Side-chain changes in a nanobody against a putative adenylate kinase

The target is a putative adenylate kinase: MTGIRIAVTGTPGVGKTTFCERFKWSKISVQELAEQHGCIDEVDEDGVAPIDVDALSQEINWPEGDYWLIDGHLSHLLPVDAAIVIRCKPSALQRRLESRGYSAQKINENVECELIGSIVAECLDLPFLELDSADGLESMIASAEAWITDGFKPQRPSEPIDWIHEIHGED

The starting nanobody, numbered sequentially along its chain: EVQLVESGGGLVQPGRSLTLSCAASGSITDLNVMGWYRQAPGKQRELVAAIIGRRPIYADSVKGRFTISRDNAKNSIYLQMNSLRPEDTALYYCARFTVRNGPHIYWGQGTQVTVSS

Backbone model:
């Protein structure tokens, strides 16, 4: 194998970029890759230029190097070798998104998608590792390094992170 | 535009069963995550069940009584509700979750389930 590409993904606000900076690997964002490949759709009514992730996945020319982290909540949809999914307790995610000034509607959509595990659902055909942002960066990095050193084993969590019990106030 | 159409609601006596259906239509590229929410009068909308690929998850209040299932050929999910109780009375909404253009939830209009004597 000539190189390894690991998606670092998760709901917006979970801390993907901070995690990637700690690893000391080369990193590139999905946004940067999309710009380099001309896979940005027209600006919509909200002033956002969406990424055409399907076109990008078909056209992508990976940067040179042995090991890359691909940073972004769409990174796991690219032809990567494995995914690290950063998870965030919904209540903590809500507080983070409020501090970023997201609208109430946007906060609700992000928090519900994290609650249900929408991004994890898109990783089921990859080796993936779930990391709880509450464990702290040092612990998360150590877990990721061990998982990578073991050849992405286990390839899928036997006990996936499940936030559903937060609905009932059990935390 | 994605459209979700719920059906199967109605008035039933405690202990009886109902099956809710939700069909998704329109230009849909990914139906991997779908689910059911409910909202009782004066309460917040709450998750009832979701299906992620083929894996179901359930709120604790409905485990063992409700079953979610999927028919991919019809772009549909179903909720079999057994042993219905008055506290299951609510407006039930179908939901589809997507992240491709940022996290977003598509909601149906809802179907009423009323459990009373």
């Amino acid at each position: 194998m000539t190189g390894i590409r690991i998606a670092v993904t998760g709901t917006p606000g979970v801390g993907k970029t901070t995690f990637c900076e700690r690893f000391k690997w080369s990193k590139i964002s999905v946004q940067e890759l999309a710009e380099q490949h001309g896979c940005i759709d027209e600006v919509d009514e909200d002033g956002v230029a969406p990424i055409d992730v399907d076109a990008l996945s078909q056209e992508i020319n990976w940067p040179e190097g042995d090991y890359w982290l691909i940073d972004g909540h769409l990174s796991h949809l690219l032809p990567v070798d494995a995914a690290i999914v950063i998870r965030c307790k919904p209540s903590a995610l809500q507080r983070r998104l409020e501090s970023r000034g997201y609208s109430a509607q946007k906060i609700n959509e992000n928090v519900e998608c994290e609650l249900i595990g929408s991004i994890v659902a898109e990783c089921l055909d990859l080796p993936f590792l779930e990391l709880d942002s509450a464990d702290g960066l040092e612990s998360m990095i150590a877990s990721a390094e061990a998982w990578i050193t073991d050849g992405f084993k286990p390839q899928r969590p036997s006990e996936p992170i499940d936030w559903i019990h937060e609905i009932h106030g059990e935390d | 535009e994605v459209q979700l159409v719920e059906s199967g609601g109605g008035l039933v006596q405690p202990g009886r069963s109902l099956t809710l259906s939700c069909a998704a239509s329109g230009s849909i590229t990914d139906l991997n995550v779908m689910g059911w929410y409910r909202q009782a009068p004066g309460k917040q909308r709450e998750l009832v069940a979701a299906i992620i690929g083929r894996r179901p998850i359930y709120a604790d209040s409905v485990k063992g009584r409700f079953t979610i299932s999927r028919d991919n050929a019809k772009n549909s999910i179903y909720l079999q509700m057994n042993s219905l109780r008055p506290e299951d009375t609510a407006l039930y909404y179908c939901a589809r979750f997507t992240v491709r253009n940022g996290p977003h939830i598509y909601w149906g209009q809802g179907t009423q389930v009323t459990v009373s004597s």

Nothing here is measured: all structures and effects on binding are predicted.

The P103M+I105H mutant is set against the starting design, our reference, and its predicted binding is inferior. In the binder's CDR3, Pro103 rests against target Pro12, Asn110 and Cys113, and Ile105 against target Glu109 and Glu112. The mutant cannot be placed reliably on the target, so there are no new contacts to explain the loss.

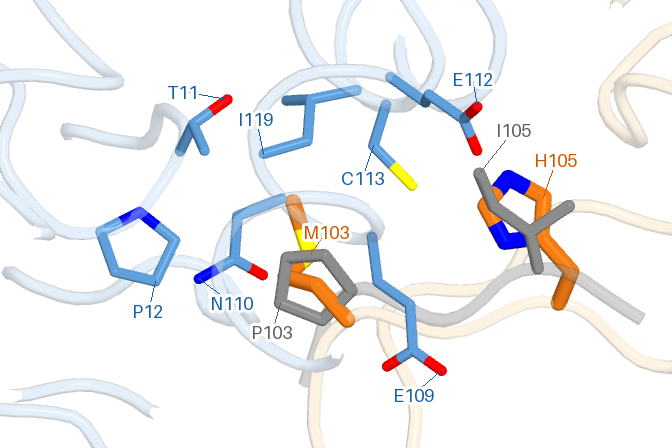
P103M+I105H, with old side chains in gray, new ones in orange, and target residues including Pro12, Glu109 and Cys113 in blue. Throughout, dashed lines are the polar contacts of just the one model drawn; the text counts only contacts that most of the models share.

L31K+V33S versus the reference: a large predicted advantage to the mutant. In CDR1, Leu31 has no lasting partner, whereas Lys31 lies against target Glu122 and forms a salt bridge with Asp125. Binder position 33 moves from target Ile116 to Ser118. The binder's Asp30 no longer sits near the like charge of target Glu122, though its Asn32 loses a hydrogen bond to the target backbone. Better charge matching with this acidic patch is a plausible cause, but either mutation may contribute. This mutant becomes the reference.

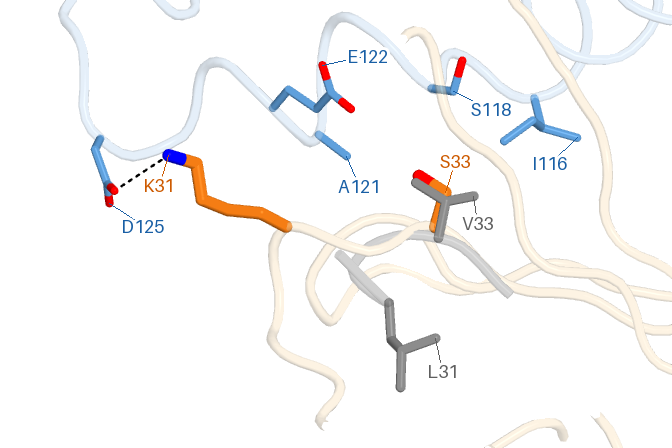
L31K+V33S with target Ile116, Ser118, Glu122 and Asp125.

S33H+R100Y is likely a setback. His33 keeps the contact with target Ser118 and adds a hydrogen bond to Glu122. In CDR3, however, Tyr100 leans on target Val53 and cannot reproduce arginine's salt bridge with Asp54. Losing that charge pair may outweigh the new bond, especially as binder Lys31, Ala50 and Phe97 also give up some packing.

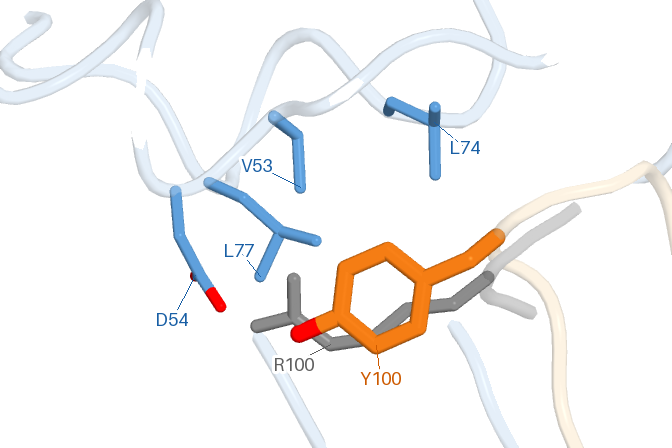
R100Y with target Val53, Asp54, Leu74 and Leu77.

The I57L+P103I mutant is classed as affinity-enhancing in the prediction. In CDR2, Leu57 keeps target Ile116 and also reaches Ile164. Ile103 retains proline's partners and adds target His73 and Glu109. Nearby, the backbone of binder Ile105 gains a hydrogen bond to target Glu109, while binder Phe97 leaves target Cys113. Both new aliphatic shapes seem to fit more fully, and removing proline may let the loop adjust. Both mutations are carried forward.

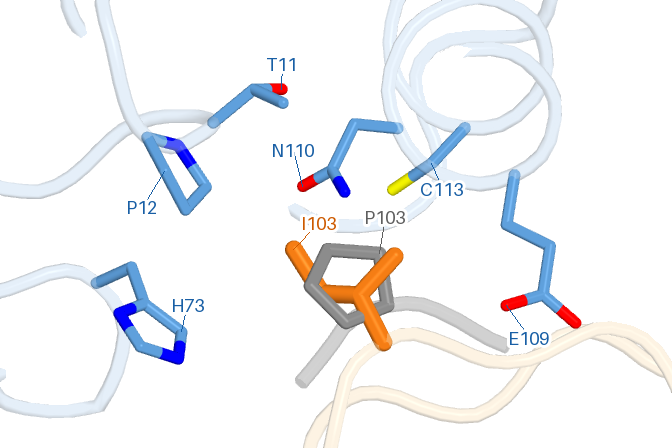
P103I with target Pro12, His73, Glu109, Asn110 and Cys113.

With D30E+V99F, the binder is predicted to hold the target far less firmly. Asp30 only grazes target Ala121 and Leu124, and Glu30 finds no regular partner. In CDR3, Val99 sits against target Ile119 and Glu122; Phe99 exchanges Ile119 for Cys113 and Ser118. Binder Arg100 also loses target Leu77, and binder His104 its hydrogen bond to target Glu109, suggesting that the ring crowds the loop.

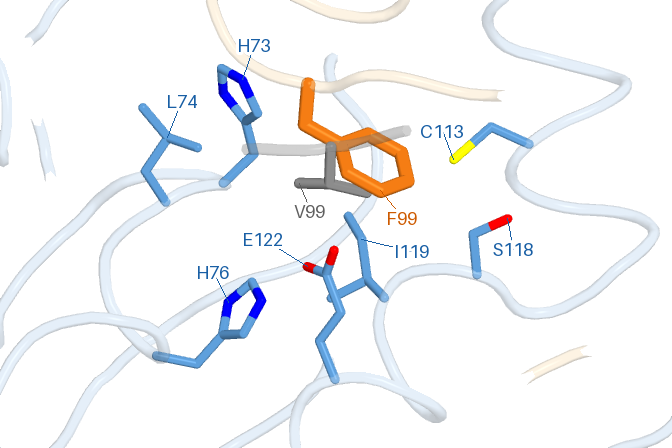
V99F with target Cys113, Ser118, Ile119 and Glu122.

The predicted binding verdict on I52V+F97Y is steady. In CDR2, the shorter Val52 still reaches target Ile116 and Ala121. In CDR3, Tyr97 stays on target Ile116 and trades Glu112 for Cys113. These conservative changes appear to preserve similar packing, and the reference stays as it is.

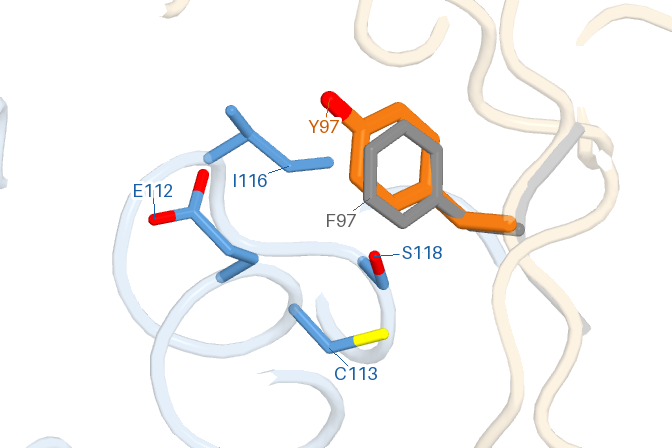
F97Y with target Glu112, Cys113, Ile116 and Ser118.

Set against the reference, D30Y+L57Y gives inferior computed binding. Tyr30 turns a glancing contact into packing with target Leu124 and a hydrogen bond to Asp125. Tyr57, though, keeps target Ile164 without Ile116, and binder Ala50 and Ile52 lose target Ile116 and Ala121, respectively. The gains at the edge apparently fail to repay the loss of hydrophobic packing.

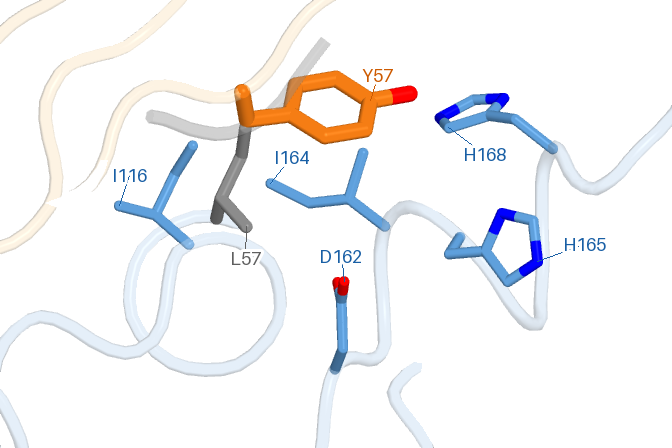
L57Y with target Ile116, Asp162, Ile164 and His165.

L57V+V99L versus the reference: a large predicted advantage to the reference. Val57 still meets target Ile164 but seems too short to span to Ile116, which binder Ala50 also loses. Leu99 keeps valine's partners, target Ile119 and Glu122. The contacts point toward position 57, although a cost from the added bulk at 99 cannot be excluded.

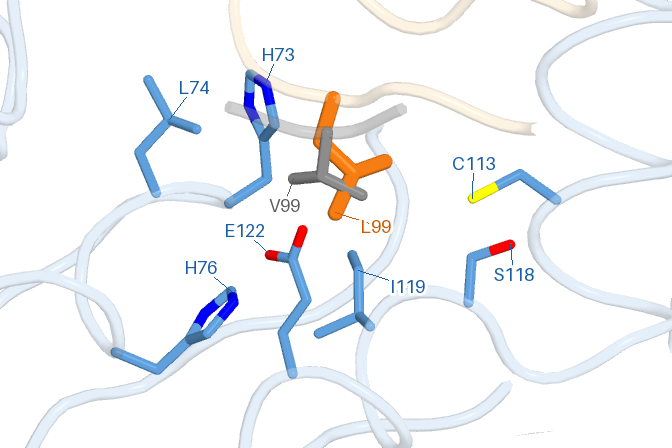
V99L with target Leu74, Ser118, Ile119 and Glu122.

D30E+I52A is likely an improvement. Position 30 remains marginal, with Glu30 just brushing target Leu124. Ala52 gives up isoleucine's packing and only skims target Ile116, Gly117 and Ala121, while binder Arg55 gains a hydrogen bond to the backbone of target Ile161. A smaller side chain may let CDR2 settle differently, but the mutated residues' own contacts do not explain the gain. Both mutations join the reference.

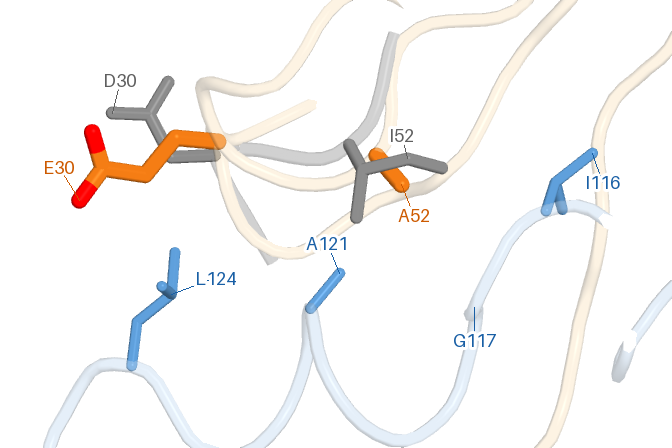
D30E+I52A with target Ile116, Gly117, Ala121 and Leu124.

The Y58R+I103H mutant is classed as affinity-reducing in the prediction. Binder position 58 hardly reaches target Ile164 with either side chain. His103 keeps target Pro12, His73 and Asn110 but swaps Cys113 for Ile119, and the hydrogen bonds from binder Arg55 and the Ile105 backbone disappear. A flat, polar ring may suit this site less well than branched isoleucine.

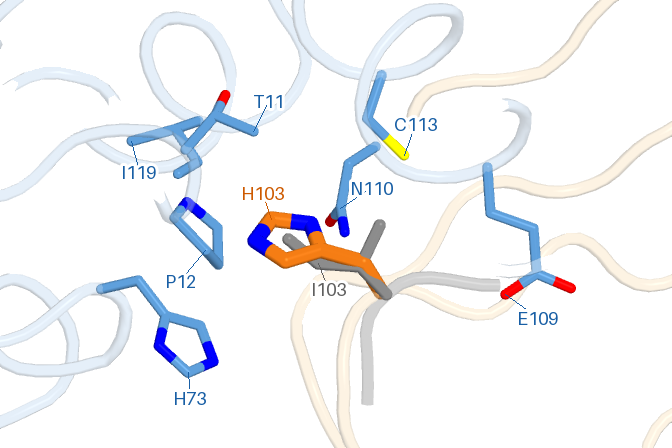
I103H with target Pro12, His73, Asn110, Cys113 and Ile119.

With I103N+I105H, the binder is expected to hold the target far less firmly. Asn103 abandons all of isoleucine's packing and merely grazes target Glu109. His105 keeps its contacts with that glutamate and replaces packing against target Glu112 with a hydrogen bond. The vacated site at 103 is the likelier cause, since asparagine is close to isoleucine in size but offers little nonpolar surface.

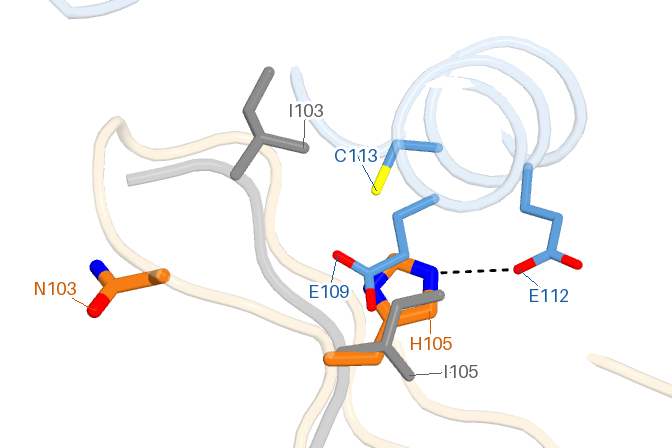
I103N+I105H, with the old binder laid onto the new pose, beside target Glu109, Glu112 and Cys113.

The verdict on G53L+A59Q is that modelled binding worsens. In CDR2, Gly53 lightly touches target Ala121 and Leu124, whereas Leu53 presses against Val120 and Ala121. Position 59 stays at the fringe of target Ile164, and binder Arg55 loses its hydrogen bond. Added packing need not help: glycine may allow a loop shape that leucine resists.

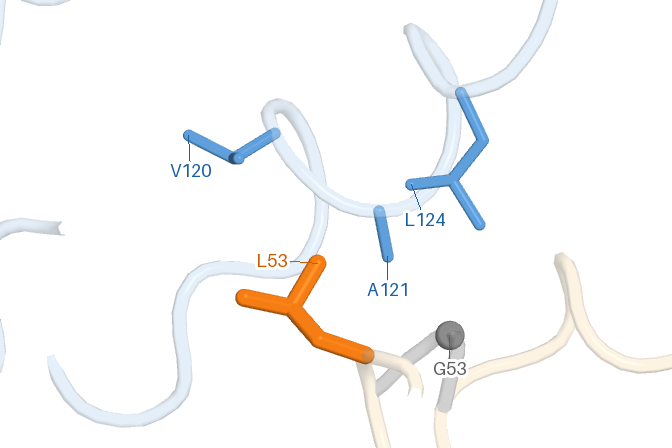
G53L with target Val120, Ala121 and Leu124.

When G53N+H104W is set against the reference, its predicted binding is far inferior. Asn53 makes fuller contact with target Ala121 and Leu124. Trp104 moves to target Asn110, giving up histidine's packing and hydrogen bond with Glu109. The whole binder shifts, its Leu47 leaving target Ile116 and its Phe97 leaving target Glu112. Extra bulk at either position could force this rearrangement.

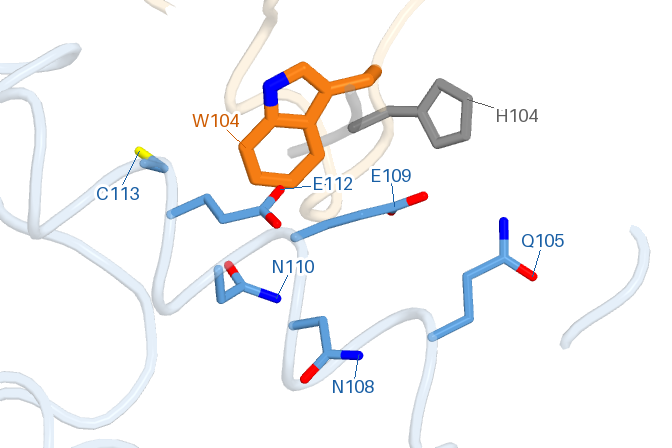
H104W with target Gln105, Glu109, Asn110 and Glu112.

L57Y+I103S versus the reference: the prediction strongly favors the reference. Tyr57 again loses target Ile116, now lying against Asp162 and Ile164. Ser103 forms hydrogen bonds to target Asn110 and, through its own backbone, Lys106, but no longer reaches Pro12 or His73. New polar bonds seem a poor exchange for aliphatic packing at these sites.

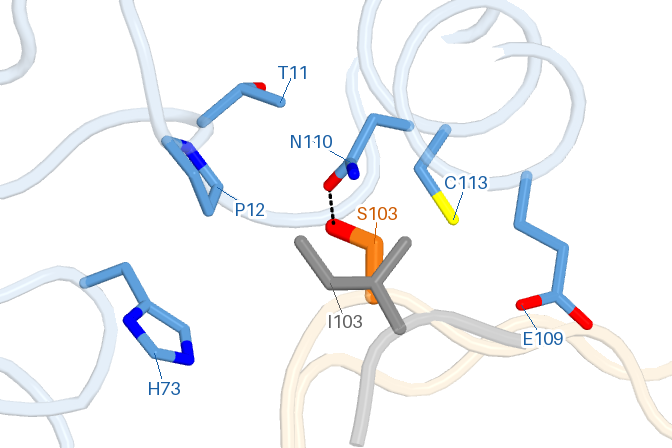
I103S with target Pro12, His73, Asn110 and Cys113.

F97H+V99M is likely a setback. His97 keeps target Glu112 and Ile116, while Met99 keeps target Ile119 and Glu122 and adds Cys113. Apart from binder Arg100 leaving target Val53, the contacts offer little explanation. Histidine may be too polar beside an isoleucine, or methionine too long for the space valine occupies.

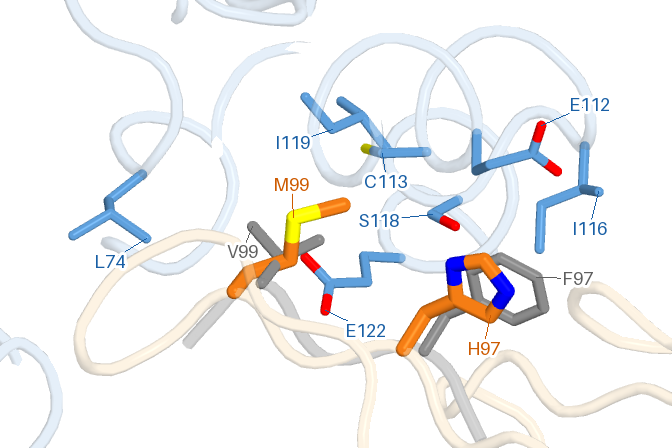
F97H+V99M with target Glu112, Cys113, Ile116, Ile119 and Glu122.

The S33R+I103Y mutant is classed as strongly affinity-reducing in the prediction. Arg33 leaves serine's partner, target Ser118, to lie against Ile116 and Ala121 and bond to the Ile116 backbone. Tyr103 keeps isoleucine's partners and adds target Thr11. Meanwhile binder Val99 loses target Ile119 and Glu122 and meets Leu74 instead, so the larger side chains may gain their contacts by displacing CDR3.

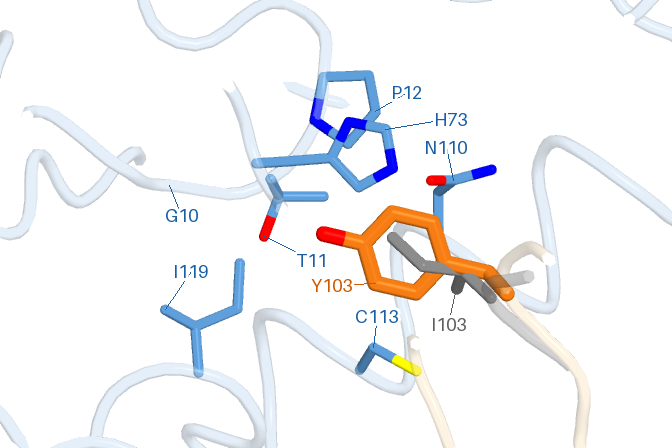
I103Y with target Thr11, Pro12, His73, Asn110 and Cys113.

With R55I+A59H, the binder is predicted to hold the target about as firmly. Ile55 loses arginine's packing against target Pro160 and its hydrogen bond to Ile161. His59, like alanine, is peripheral, just brushing target Ile164 and His168. The tie suggests that the Arg55 bond is dispensable, and so unlikely by itself to explain earlier gains or losses. Neither mutation is kept.

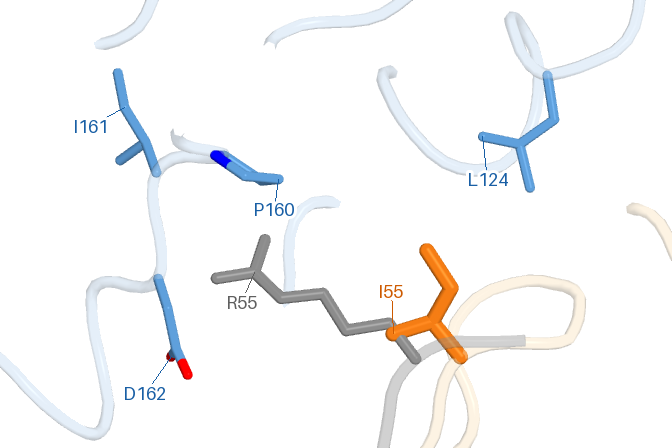
R55I with target Leu124, Pro160, Ile161 and Asp162.

The verdict on A52I+F97H is that computed binding worsens. Restoring Ile52 brings closer packing with target Ile116, Gly117 and Ala121, while binder Arg55 loses its hydrogen bond. His97 again keeps phenylalanine's partners, and binder Arg100 again leaves target Val53. Both mutants containing F97H fare worse, hinting at a preference for a less polar ring, but this one also reverses part of an earlier gain.

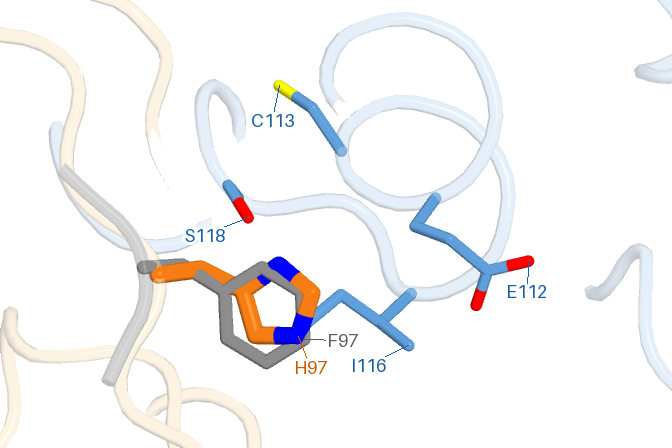
F97H with target Glu112, Cys113, Ile116 and Ser118.

The best design overall carries D30E+L31K+V33S+I52A+I57L+P103I. Its interface is modelled with confidence, and it is predicted to bind far better than the starting nanobody.

Its sequence: EVQLVESGGGLVQPGRSLTLSCAASGSITEKNSMGWYRQAPGKQRELVAAIAGRRPLYADSVKGRFTISRDNAKNSIYLQMNSLRPEDTALYYCARFTVRNGIHIYWGQGTQVTVSS

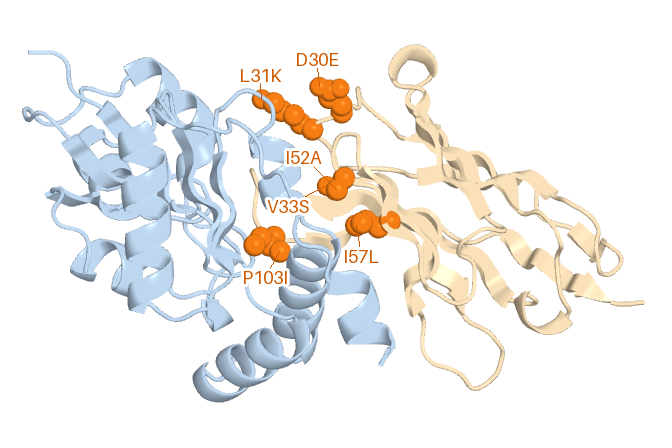
The final complex, with the target in pale blue, the binder in pale orange, and side chains that differ from the start as orange spheres.

Because the mutations come in pairs, preferences at single positions remain inferences. The predictions favor nonpolar cover for target Ile116, supplied by binder Leu47, Ala50, Leu57 and Phe97, with both leucines also reaching target Ile164. In CDR3 they favor a branched aliphatic Ile103 against target Pro12, His73, Asn110 and Cys113, and a compact Val99 against target Ile119 and Glu122.

Around this packing, the favored design gives the target's acidic residues complementary partners. Binder Lys31 and Arg100 form salt bridges with target Asp125 and Asp54, while binder His104 and the Ile105 backbone form hydrogen bonds with target Glu109. Framework Tyr37 and Asp60, never varied here, bond to target Glu112 and His165. Small residues are favored at binder positions 33, 52 and 53.

The predictions disfavor polar or aromatic replacements at binder position 103, larger residues at 99, tyrosine or valine at 57, histidine at 97, tryptophan at 104, and loss of the positive charge at 100. Added bulk often makes new contacts at the expense of existing ones, and such designs generally fare worse.